# Recognition of a HARE-type helix-turn-helix protein by a nanobody

Target, an HTH HARE-type domain-containing protein from Actinomycetota (possibly a single domain of it): MSSRVTMTYLEAAVHVLKAAQRPLTTKEITERAIDTGLLTPLGKTPHATMSAALYKAVQREQGIVKLEMPGEIRARRGSVRWALADT

Starting nanobody: QVQLQESGGGLVQAGGSLRLSCAASGRTSILEAMGWFRQAPGKEREFVAAIWQRVSYTNYADSVKGRFTISRDNAKNTVYLQMNSLKPEDTAVYYCAAALSSFTLDGIDYWGQGTQVTVSS

The predicted pose of the binder on its target:
Amino acid sequence: MSSRVTMTYLEAAVHVLKAAQRPLTTKEITERAIDTGLLTPLGKTPHATMSAALYKAVQREQGIVKLEMPGEIRARRGSVRWALADT
Amino acid sequence: QVQLQESGGGLVQAGGSLRLSCAASGRTSILEAMGWFRQAPGKEREFVAAIWQRVSYTNYADSVKGRFTISRDNAKNTVYLQMNSLKPEDTAVYYCAAALSSFTLDGIDYWGQGTQVTVSS
């Protein structure tokens, strides 16, 4: 059983991305963060909050890279995935 | 404020190989990704391959996976596309592309002039 912690959305995203070892969508990051107890969504839209945190992290150069590219899901034009920047 | 110069296109027999180069000049430090699109006559320009500046990640269209390899030489600000096992359906104008953010057809910020690749059977 994982211990309960209070984290910002960005801190939770970093933990999820480290564990995943691959780029993830905002939905995947948010759902994994909730499922593993890193976030407790009280009275908010967690996917929208996560999206805002990730876009802000890119603007502030906080180690998040936005990857938007065509892939196997071509019908979902503009799909965004997030990754941790290499050091 | 970024210019892209492609080279290395040409005529090659099916099963052959070519290496495309794309040299970037100007304010290249702002680029997040570089890569390649291609356009055959009468078709829409389609994604081929991309490489990112700040992550060790490359992506390929399904039709070229296992045959094409994208790489870069940061000292020369140059991206390469090694094309092996070429097929007639690979015939197209290949465009170097660079993006500040989104490496999608709508999100490309800079395009090269294109280089013709023709694969004869």
């Amino acid at each position: 059983m994982s211990s309960r912690v209070t984290m910002t959305y960005l801190e939770a995203a970093v933990h999820v991305l480290k564990a995943a070892q691959r780029p993830l969508t905002t939905k995947e990051i948010t759902e994994r963060a909730i499922d593993t107890g890193l976030l407790t969504p009280l009275g908010k839209t967690p996917h929208a909050t996560m999206s805002a945190a990730l876009y802000k992290a890119v603007q502030r150069e906080q180690g998040i890279v936005k990857l938007e590219m065509p892939g196997e899901i071509r019908a979902r034009r503009g799909s965004v995935r997030w990754a941790l920047a290499d050091t | 404020q970024v210019q892209l110069q492609e080279s290395g296109g040409g005529l090659v027999q099916a099963g052959g190989s070519l290496r495309l180069s794309c040299a970037a000049s100007g304010r290249t430090s702002i680029l997040e990704a570089m890569g390649w699109f291609r356009q055959a006559p009468g078709k829409e320009r389609e994604f081929v391959a991309a490489i990112w500046q700040r992550v060790s990640y490359t992506n390929y269209a399904d039709s070229v996976k296992g045959r094409f390899t994208i790489s870069r030489d940061n000292a020369k600000n140059t991206v390469y596309l090694q094309m092996n096992s070429l097929k007639p359906e690979d015939t197209a104008v290949y465009y170097c592309a660079a993006a500040l953010s989104s490496f999608t057809l709508d999100g490309i910020d800079y395009w090269g002039q294109g280089t013709q690749v023709t694969v004869s059977s």

The site was a patch of strand and adjoining loops. The nanobody's CDR2 covered target Pro23, Val65, Leu67, Met69 and Ala83 and reached Asp86, while CDR3 met Glu68, Met69 and Pro70. Framework Phe47 also rested on target Pro70. Residues are numbered sequentially along each chain, without an antibody numbering scheme.

All structures and binding effects were computed rather than measured, and may be mistaken. Each trial mutated the best design so far, called the parent.

## The CDR loops across the site

Trial 1 made V55R in CDR2, where binder Val55 lay against target Val65, Leu67 and Ala83. The mutation was predicted to render the binder less potent than the parent. No reliable pose emerged, but a long, charged side chain was probably ill suited to this nonpolar patch.

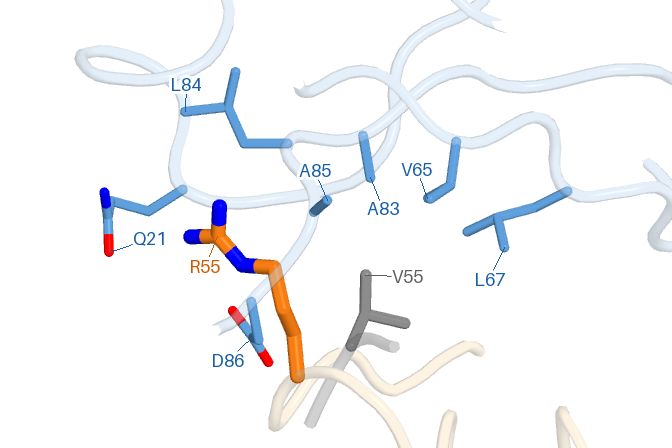
V55R near target Val65, Leu67 and Ala83, with the old side chain gray, the new one orange and target residues blue, as in all close-ups. In every panel, a dashed line is a polar contact in that particular model; the text goes by what most predictions agree on, which may be fewer bonds.

Trial 2 made F103Y in CDR3. Binder Phe103 shared a backbone hydrogen bond with target Glu68. The variant's modelled interaction lost strength against the parent, and its placement was uncertain. Tyrosine can make the same backbone bond, so that contact did not explain the loss.

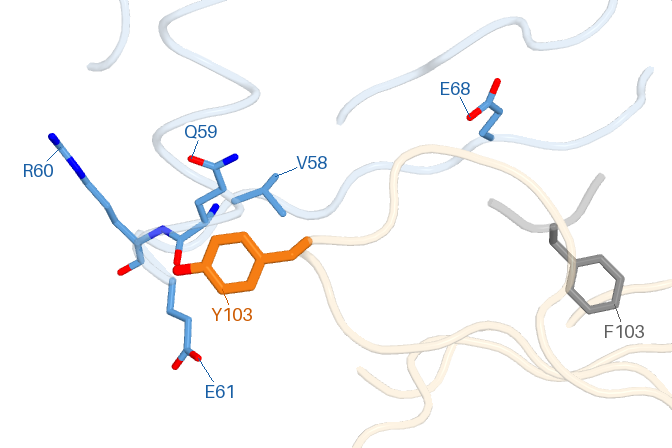
F103Y, overlaid on the parent's pose, with target Val58, Gln59, Arg60, Glu61 and Glu68.

Trial 3 combined E32L in CDR1 with D106E in CDR3. Binder Glu32 only grazed target Val65, and Asp106 had no consistent partner. Predicted binding was weaker, with no dependable pose. The sparse original contacts offered no explanation, and neither mutation could be singled out.

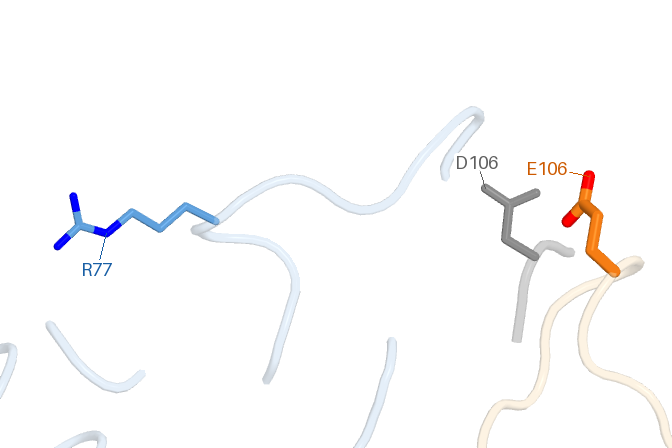
D106E beside target Arg77.

Trial 4 made S102N, replacing a CDR3 serine that touched and hydrogen-bonded to target Glu68. Computed binding was worse than that of the parent. The model left the complex unresolved; perhaps the larger amide could not reproduce the geometry of serine's short hydroxyl.

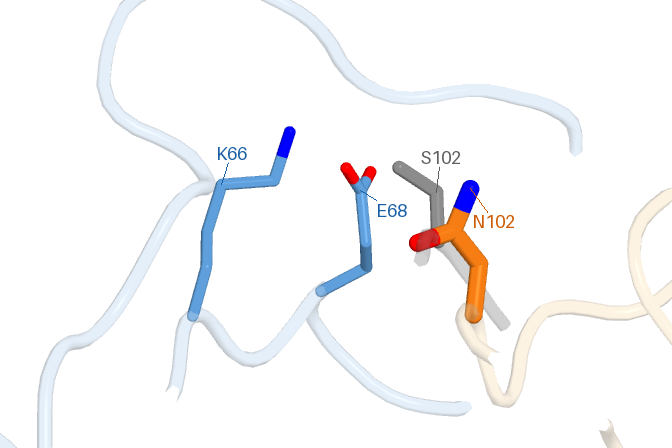
S102N beside target Lys66 and Glu68.

## CDR2 and the strand surface

Trial 5 paired S56D with Y57R. Binder Ser56 hydrogen-bonded to target Asp86 through both backbone and side chain, while Tyr57 covered Pro23, Leu67 and Met69. The pair was predicted to make the binder far less potent, and gave no trustworthy structure. Placing one carboxylate beside another and replacing a ring on a nonpolar surface with a charge were both plausible causes.

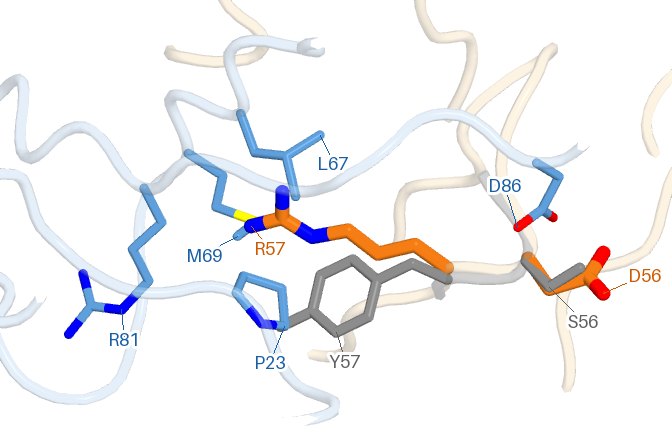
S56D and Y57R, overlaid on the parent's pose, with target Pro23, Leu67, Met69, Arg81 and Asp86.

Trial 6 joined R54K to N59D. Binder Arg54 leaned on target Val65 and made a backbone hydrogen bond with Asp86, while Asn59 touched Met69. The predicted interaction lost strength against the parent. With no firm pose and both mutations present, this trial could not assign the cause.

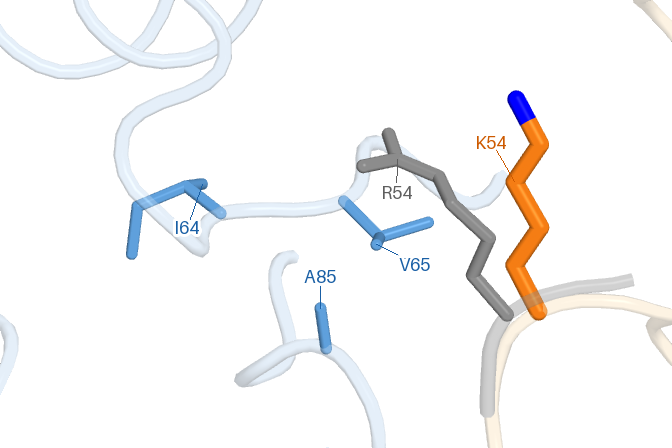
R54K near target Ile64, Val65 and Ala85.

Trial 7 combined V55N with F103L, altering the binder residue against target Val65, Leu67 and Ala83 and the one backbone-bonded to Glu68. Modelled binding was much weaker, and the binder could not be placed reliably. A polar amide on the nonpolar patch would fit the result with Arg55, although the two mutations were not separated here.

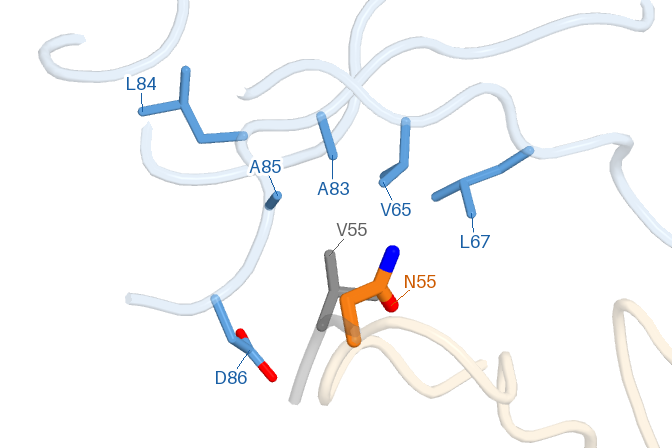
V55N near target Val65, Leu67, Ala83 and Asp86.

Trial 8 made Y57S, removing the binder ring that lay over target Pro23, Leu67 and Met69. Binding was predicted to be worse than that of the parent. The pose was uncertain, but serine was presumably too small to cover the same surface.

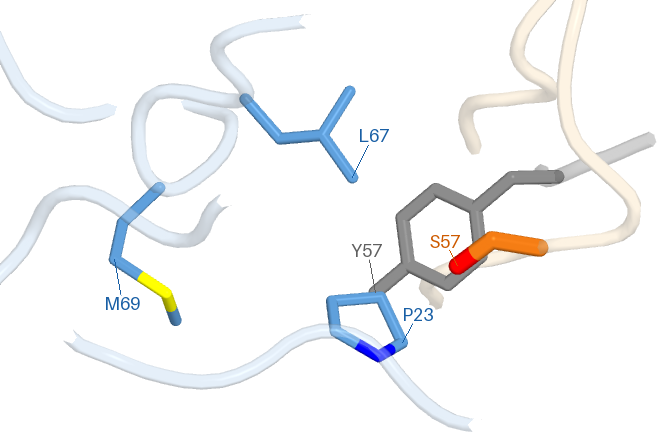
Y57S with target Pro23, Leu67 and Met69.

Trial 9 tested R54K alone, at the binder position contacting target Val65 and the Asp86 backbone. It was predicted to leave the binder less potent, again without a settled pose. Lysine retained both the charge and the backbone, so arginine's reach or flat guanidinium group may have mattered.

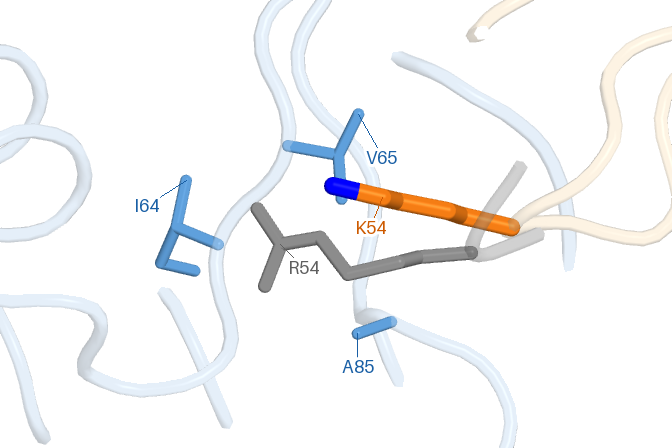
R54K with target Ile64, Val65 and Ala85.

Trial 10 paired W52Y with N59D. Binder Trp52 rested on target Leu67 and Met69, and Asn59 also touched Met69. The variant's predicted interaction gained greatly in strength, and it became the parent. Tyr52 kept the Leu67 contact, while Asp59 lay against target Pro70 and formed a salt bridge with Arg81. Neither touched Met69, and binder Ser102 lost its close packing with target Glu68.

The new charge pair was an attractive explanation, and the smaller ring may have let the binder settle differently. Neither mutation was tested alone, however, and N59D had brought no gain in company with R54K.

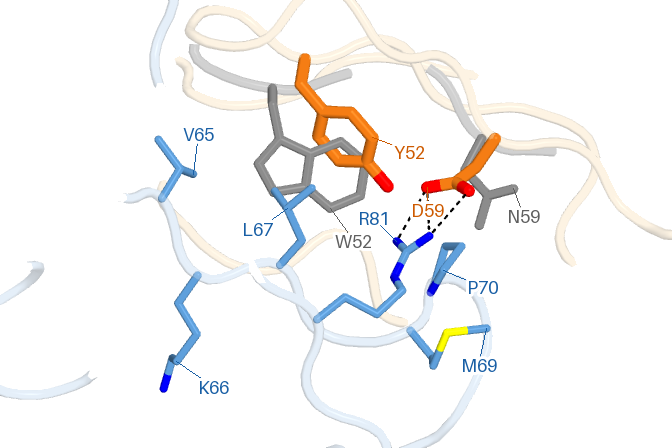
W52Y and N59D with target Leu67, Met69, Pro70 and Arg81.

Trial 11 made Y57D. In the new parent, binder Tyr57 lay against target Arg22 and Pro23. Computed binding was far weaker, with no credible pose. Even with an arginine nearby, a carboxylate apparently could not replace the ring, in keeping with the Ser57 result.

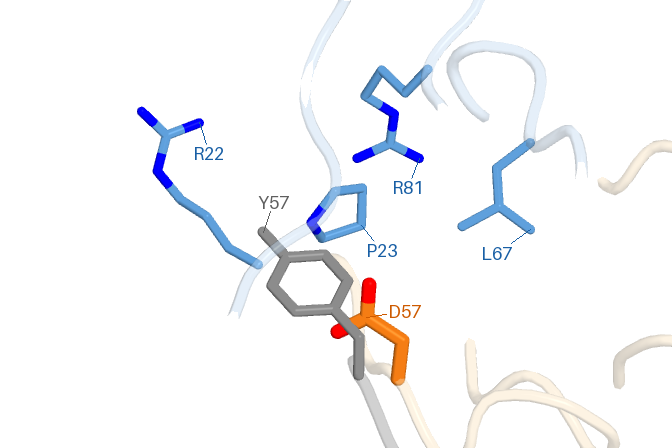
Y57D, overlaid on the parent's pose, with target Arg22, Pro23, Leu67 and Arg81.

## CDR3 and its surroundings

Trial 12 made F103L on its own. The backbone hydrogen bond of binder Phe103 now went to target Gly71 instead of Glu68. Predicted binding was better than that of the parent, and the mutation was carried forward. Leu103 kept the bond and added contact with target Pro70. Binder Ser102 and Thr104 also closed against target Glu68, and Leu105 against Gly71.

A smaller nonpolar side chain may have let the loop sit closer. Leucine's earlier appearance had been with V55N and in a different parent, so it had been a poor guide to this outcome.

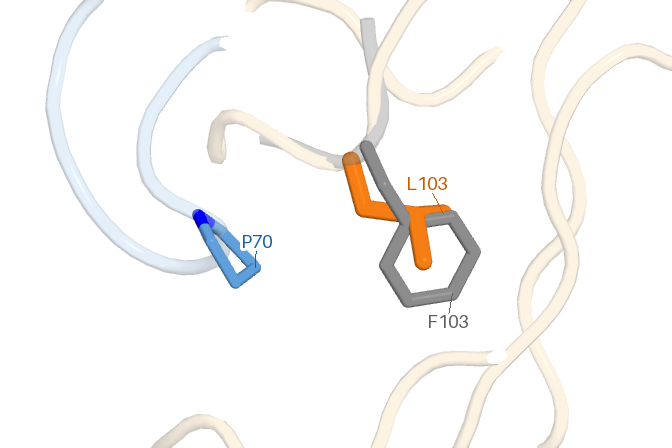
F103L beside target Pro70.

Trial 13 combined Y52E with S56L in CDR2. Binder Tyr52 covered target Leu67, and the Ser56 backbone hydrogen-bonded to Asp86. The pair was predicted to render the binder much less potent, and no convincing complex was obtained. A charge against Leu67 or a nonpolar group beside Asp86 could each have contributed.

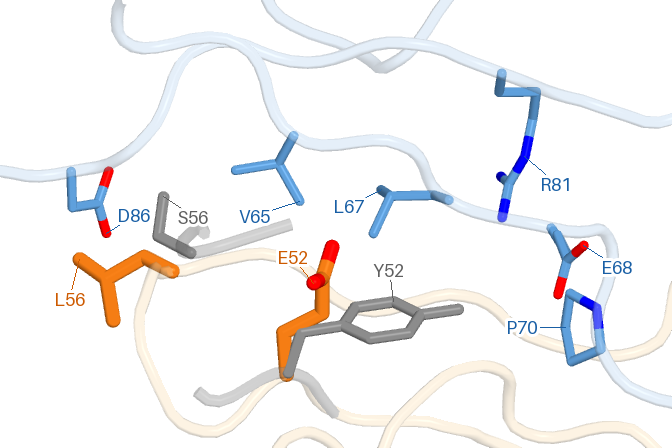
Y52E and S56L, overlaid on the parent's pose, with target Val65, Leu67, Glu68 and Asp86.

Trial 14 made L105P. Binder Leu105 touched target Gly71 and Ile73 and shared a backbone hydrogen bond with Glu72. The modelled interaction lost much of the parent's strength, and the pose became unreliable. Proline lacks an amide hydrogen and restricts the main chain, so it probably disrupted the backbone pairing.

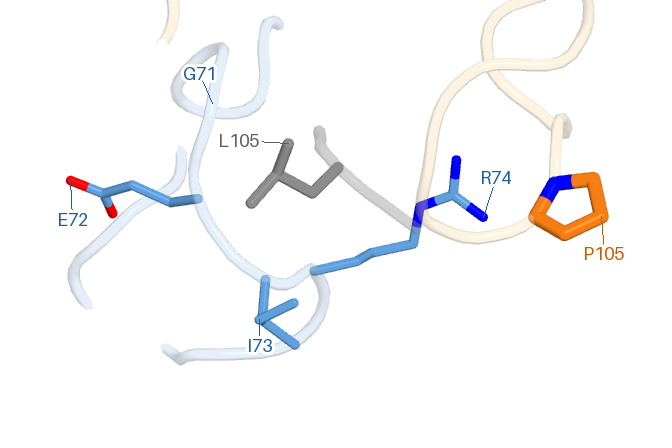
L105P, overlaid on the parent's pose, with target Gly71, Glu72, Ile73 and Arg74.

Trial 15 made L105V, changing the same leucine beside target Gly71, Glu72 and Ile73. Predicted binding was about the same, and the parent was retained. Val105 kept the backbone bond and touched Gly71 and Glu72, though no longer Ile73. Together with the proline result, this suggested that the backbone mattered more here than side-chain length.

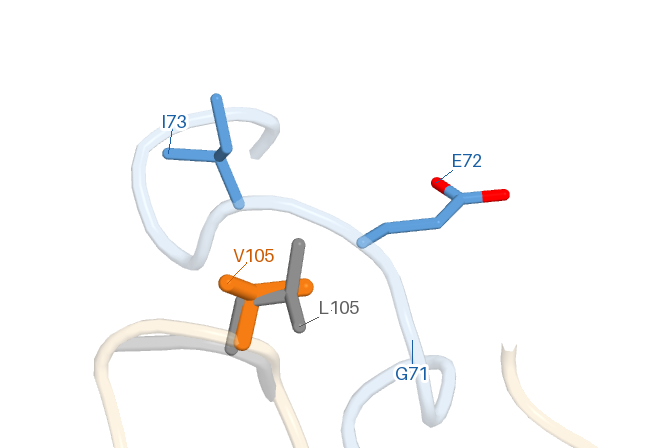
L105V with target Gly71, Glu72 and Ile73.

## CDR1 and the edge of CDR2

Trial 16 made E32F in CDR1, where binder Glu32 had no lasting contact with the target. Computed binding was better than that of the parent, and the variant took its place. Phe32 reached target Val65 and Leu67. In CDR3, binder Thr104 left target Glu68 and gained Ala75, Leu105 gained contact with Glu72, and Asp106 formed a backbone hydrogen bond with Ile73.

The ring probably helped by covering nonpolar surface that glutamate had left unused. Leucine had not helped here, but it had been tried only with D106E and in the starting design.

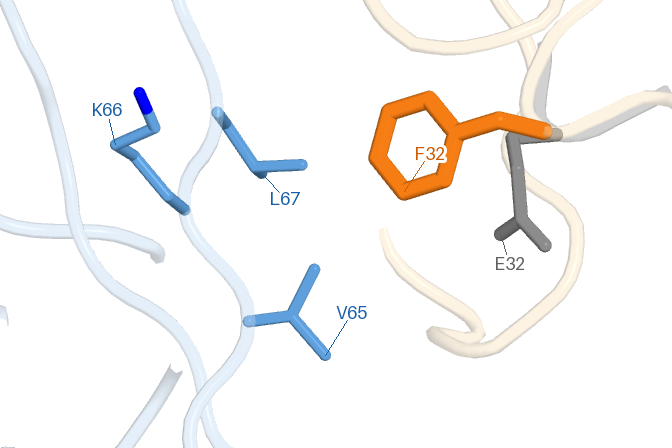
E32F with target Val65, Lys66 and Leu67.

Trial 17 paired S56H with Y57F. The backbone of binder Ser56 bonded to target Asp86, and Tyr57 lay against Arg22 and Pro23. The pair was predicted to leave the binder about equally potent, and was not kept. His56 touched and hydrogen-bonded to Asp86, Phe57 retained only Pro23, and binder Val55 gained contact with target Ala83. The tyrosine hydroxyl seemed dispensable, at least alongside His56.

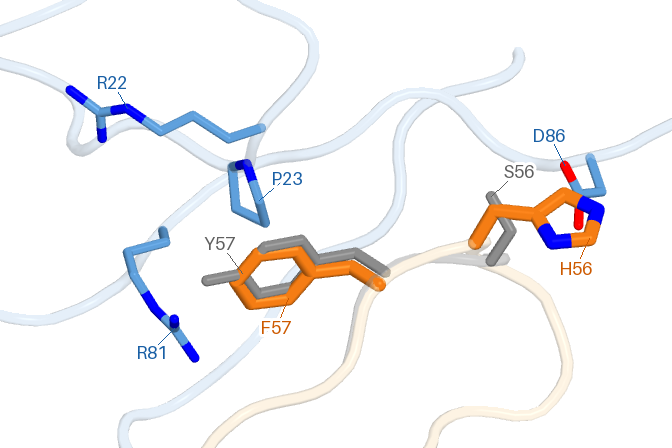
S56H and Y57F with target Arg22, Pro23, Arg81 and Asp86.

Trial 18 tested S56H alone, replacing the serine backbone-bonded to target Asp86. The predicted interaction roughly kept the strength of the parent, which stayed in place. His56 preserved the backbone bond, while binder Tyr57 lost contact with target Arg22. The position evidently had room for a larger polar residue but drew no clear benefit from it.

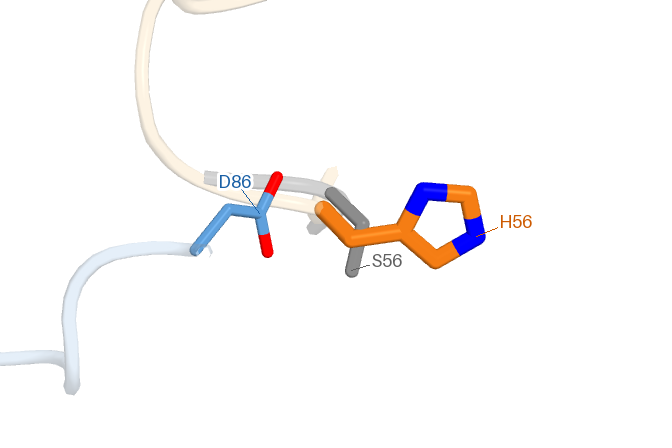
S56H beside target Asp86.

## The interface as a whole

The best design came from trial 16 and carried E32F, W52Y, N59D and F103L. It was predicted to bind far better than the starting nanobody, with a confidently modelled interface.

Final nanobody: QVQLQESGGGLVQAGGSLRLSCAASGRTSILFAMGWFRQAPGKEREFVAAIYQRVSYTDYADSVKGRFTISRDNAKNTVYLQMNSLKPEDTAVYYCAAALSSLTLDGIDYWGQGTQVTVSS

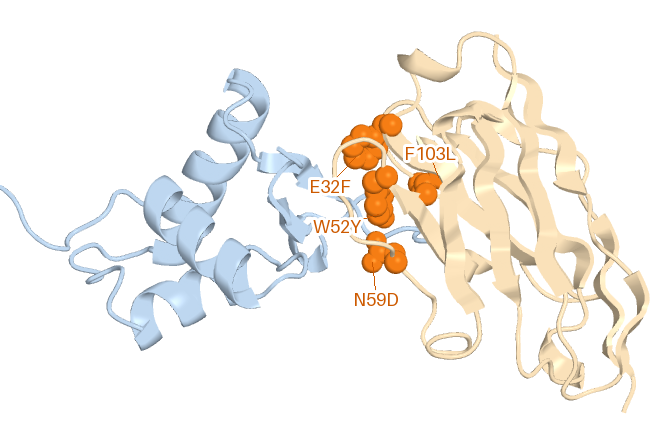
The final complex, with the target pale blue, the binder pale orange and the side chains that differ from the start as orange spheres.

The predictions favored nonpolar cover for target Val65 and Leu67, supplied by aromatic residues at binder positions 32 and 52 and by Val55, with Arg54 alongside. They also favored a ring at binder position 57 against target Pro23. Asp59, introduced together with Tyr52, provided the charge partner for target Arg81. Binder Arg54 and Ser56 held target Asp86 through their backbones, and position 56 tolerated histidine.

In CDR3, the models favored Ser102 facing target Glu68, leucine at position 103 against Pro70, and leucine or valine at 105. The backbones of binder residues 103, 105 and 106 paired with target Gly71, Glu72 and Ile73. Binder Thr104 and framework Phe37 and Phe47 added further contact along this loop.

The predictions argued against proline at binder position 105, loss of the ring at 57, polar or charged replacements for Val55, and even the conservative R54K, S102N and F103Y. Glu52, Asp56 and Leu56 were also suspect, although each appeared only in a double mutant.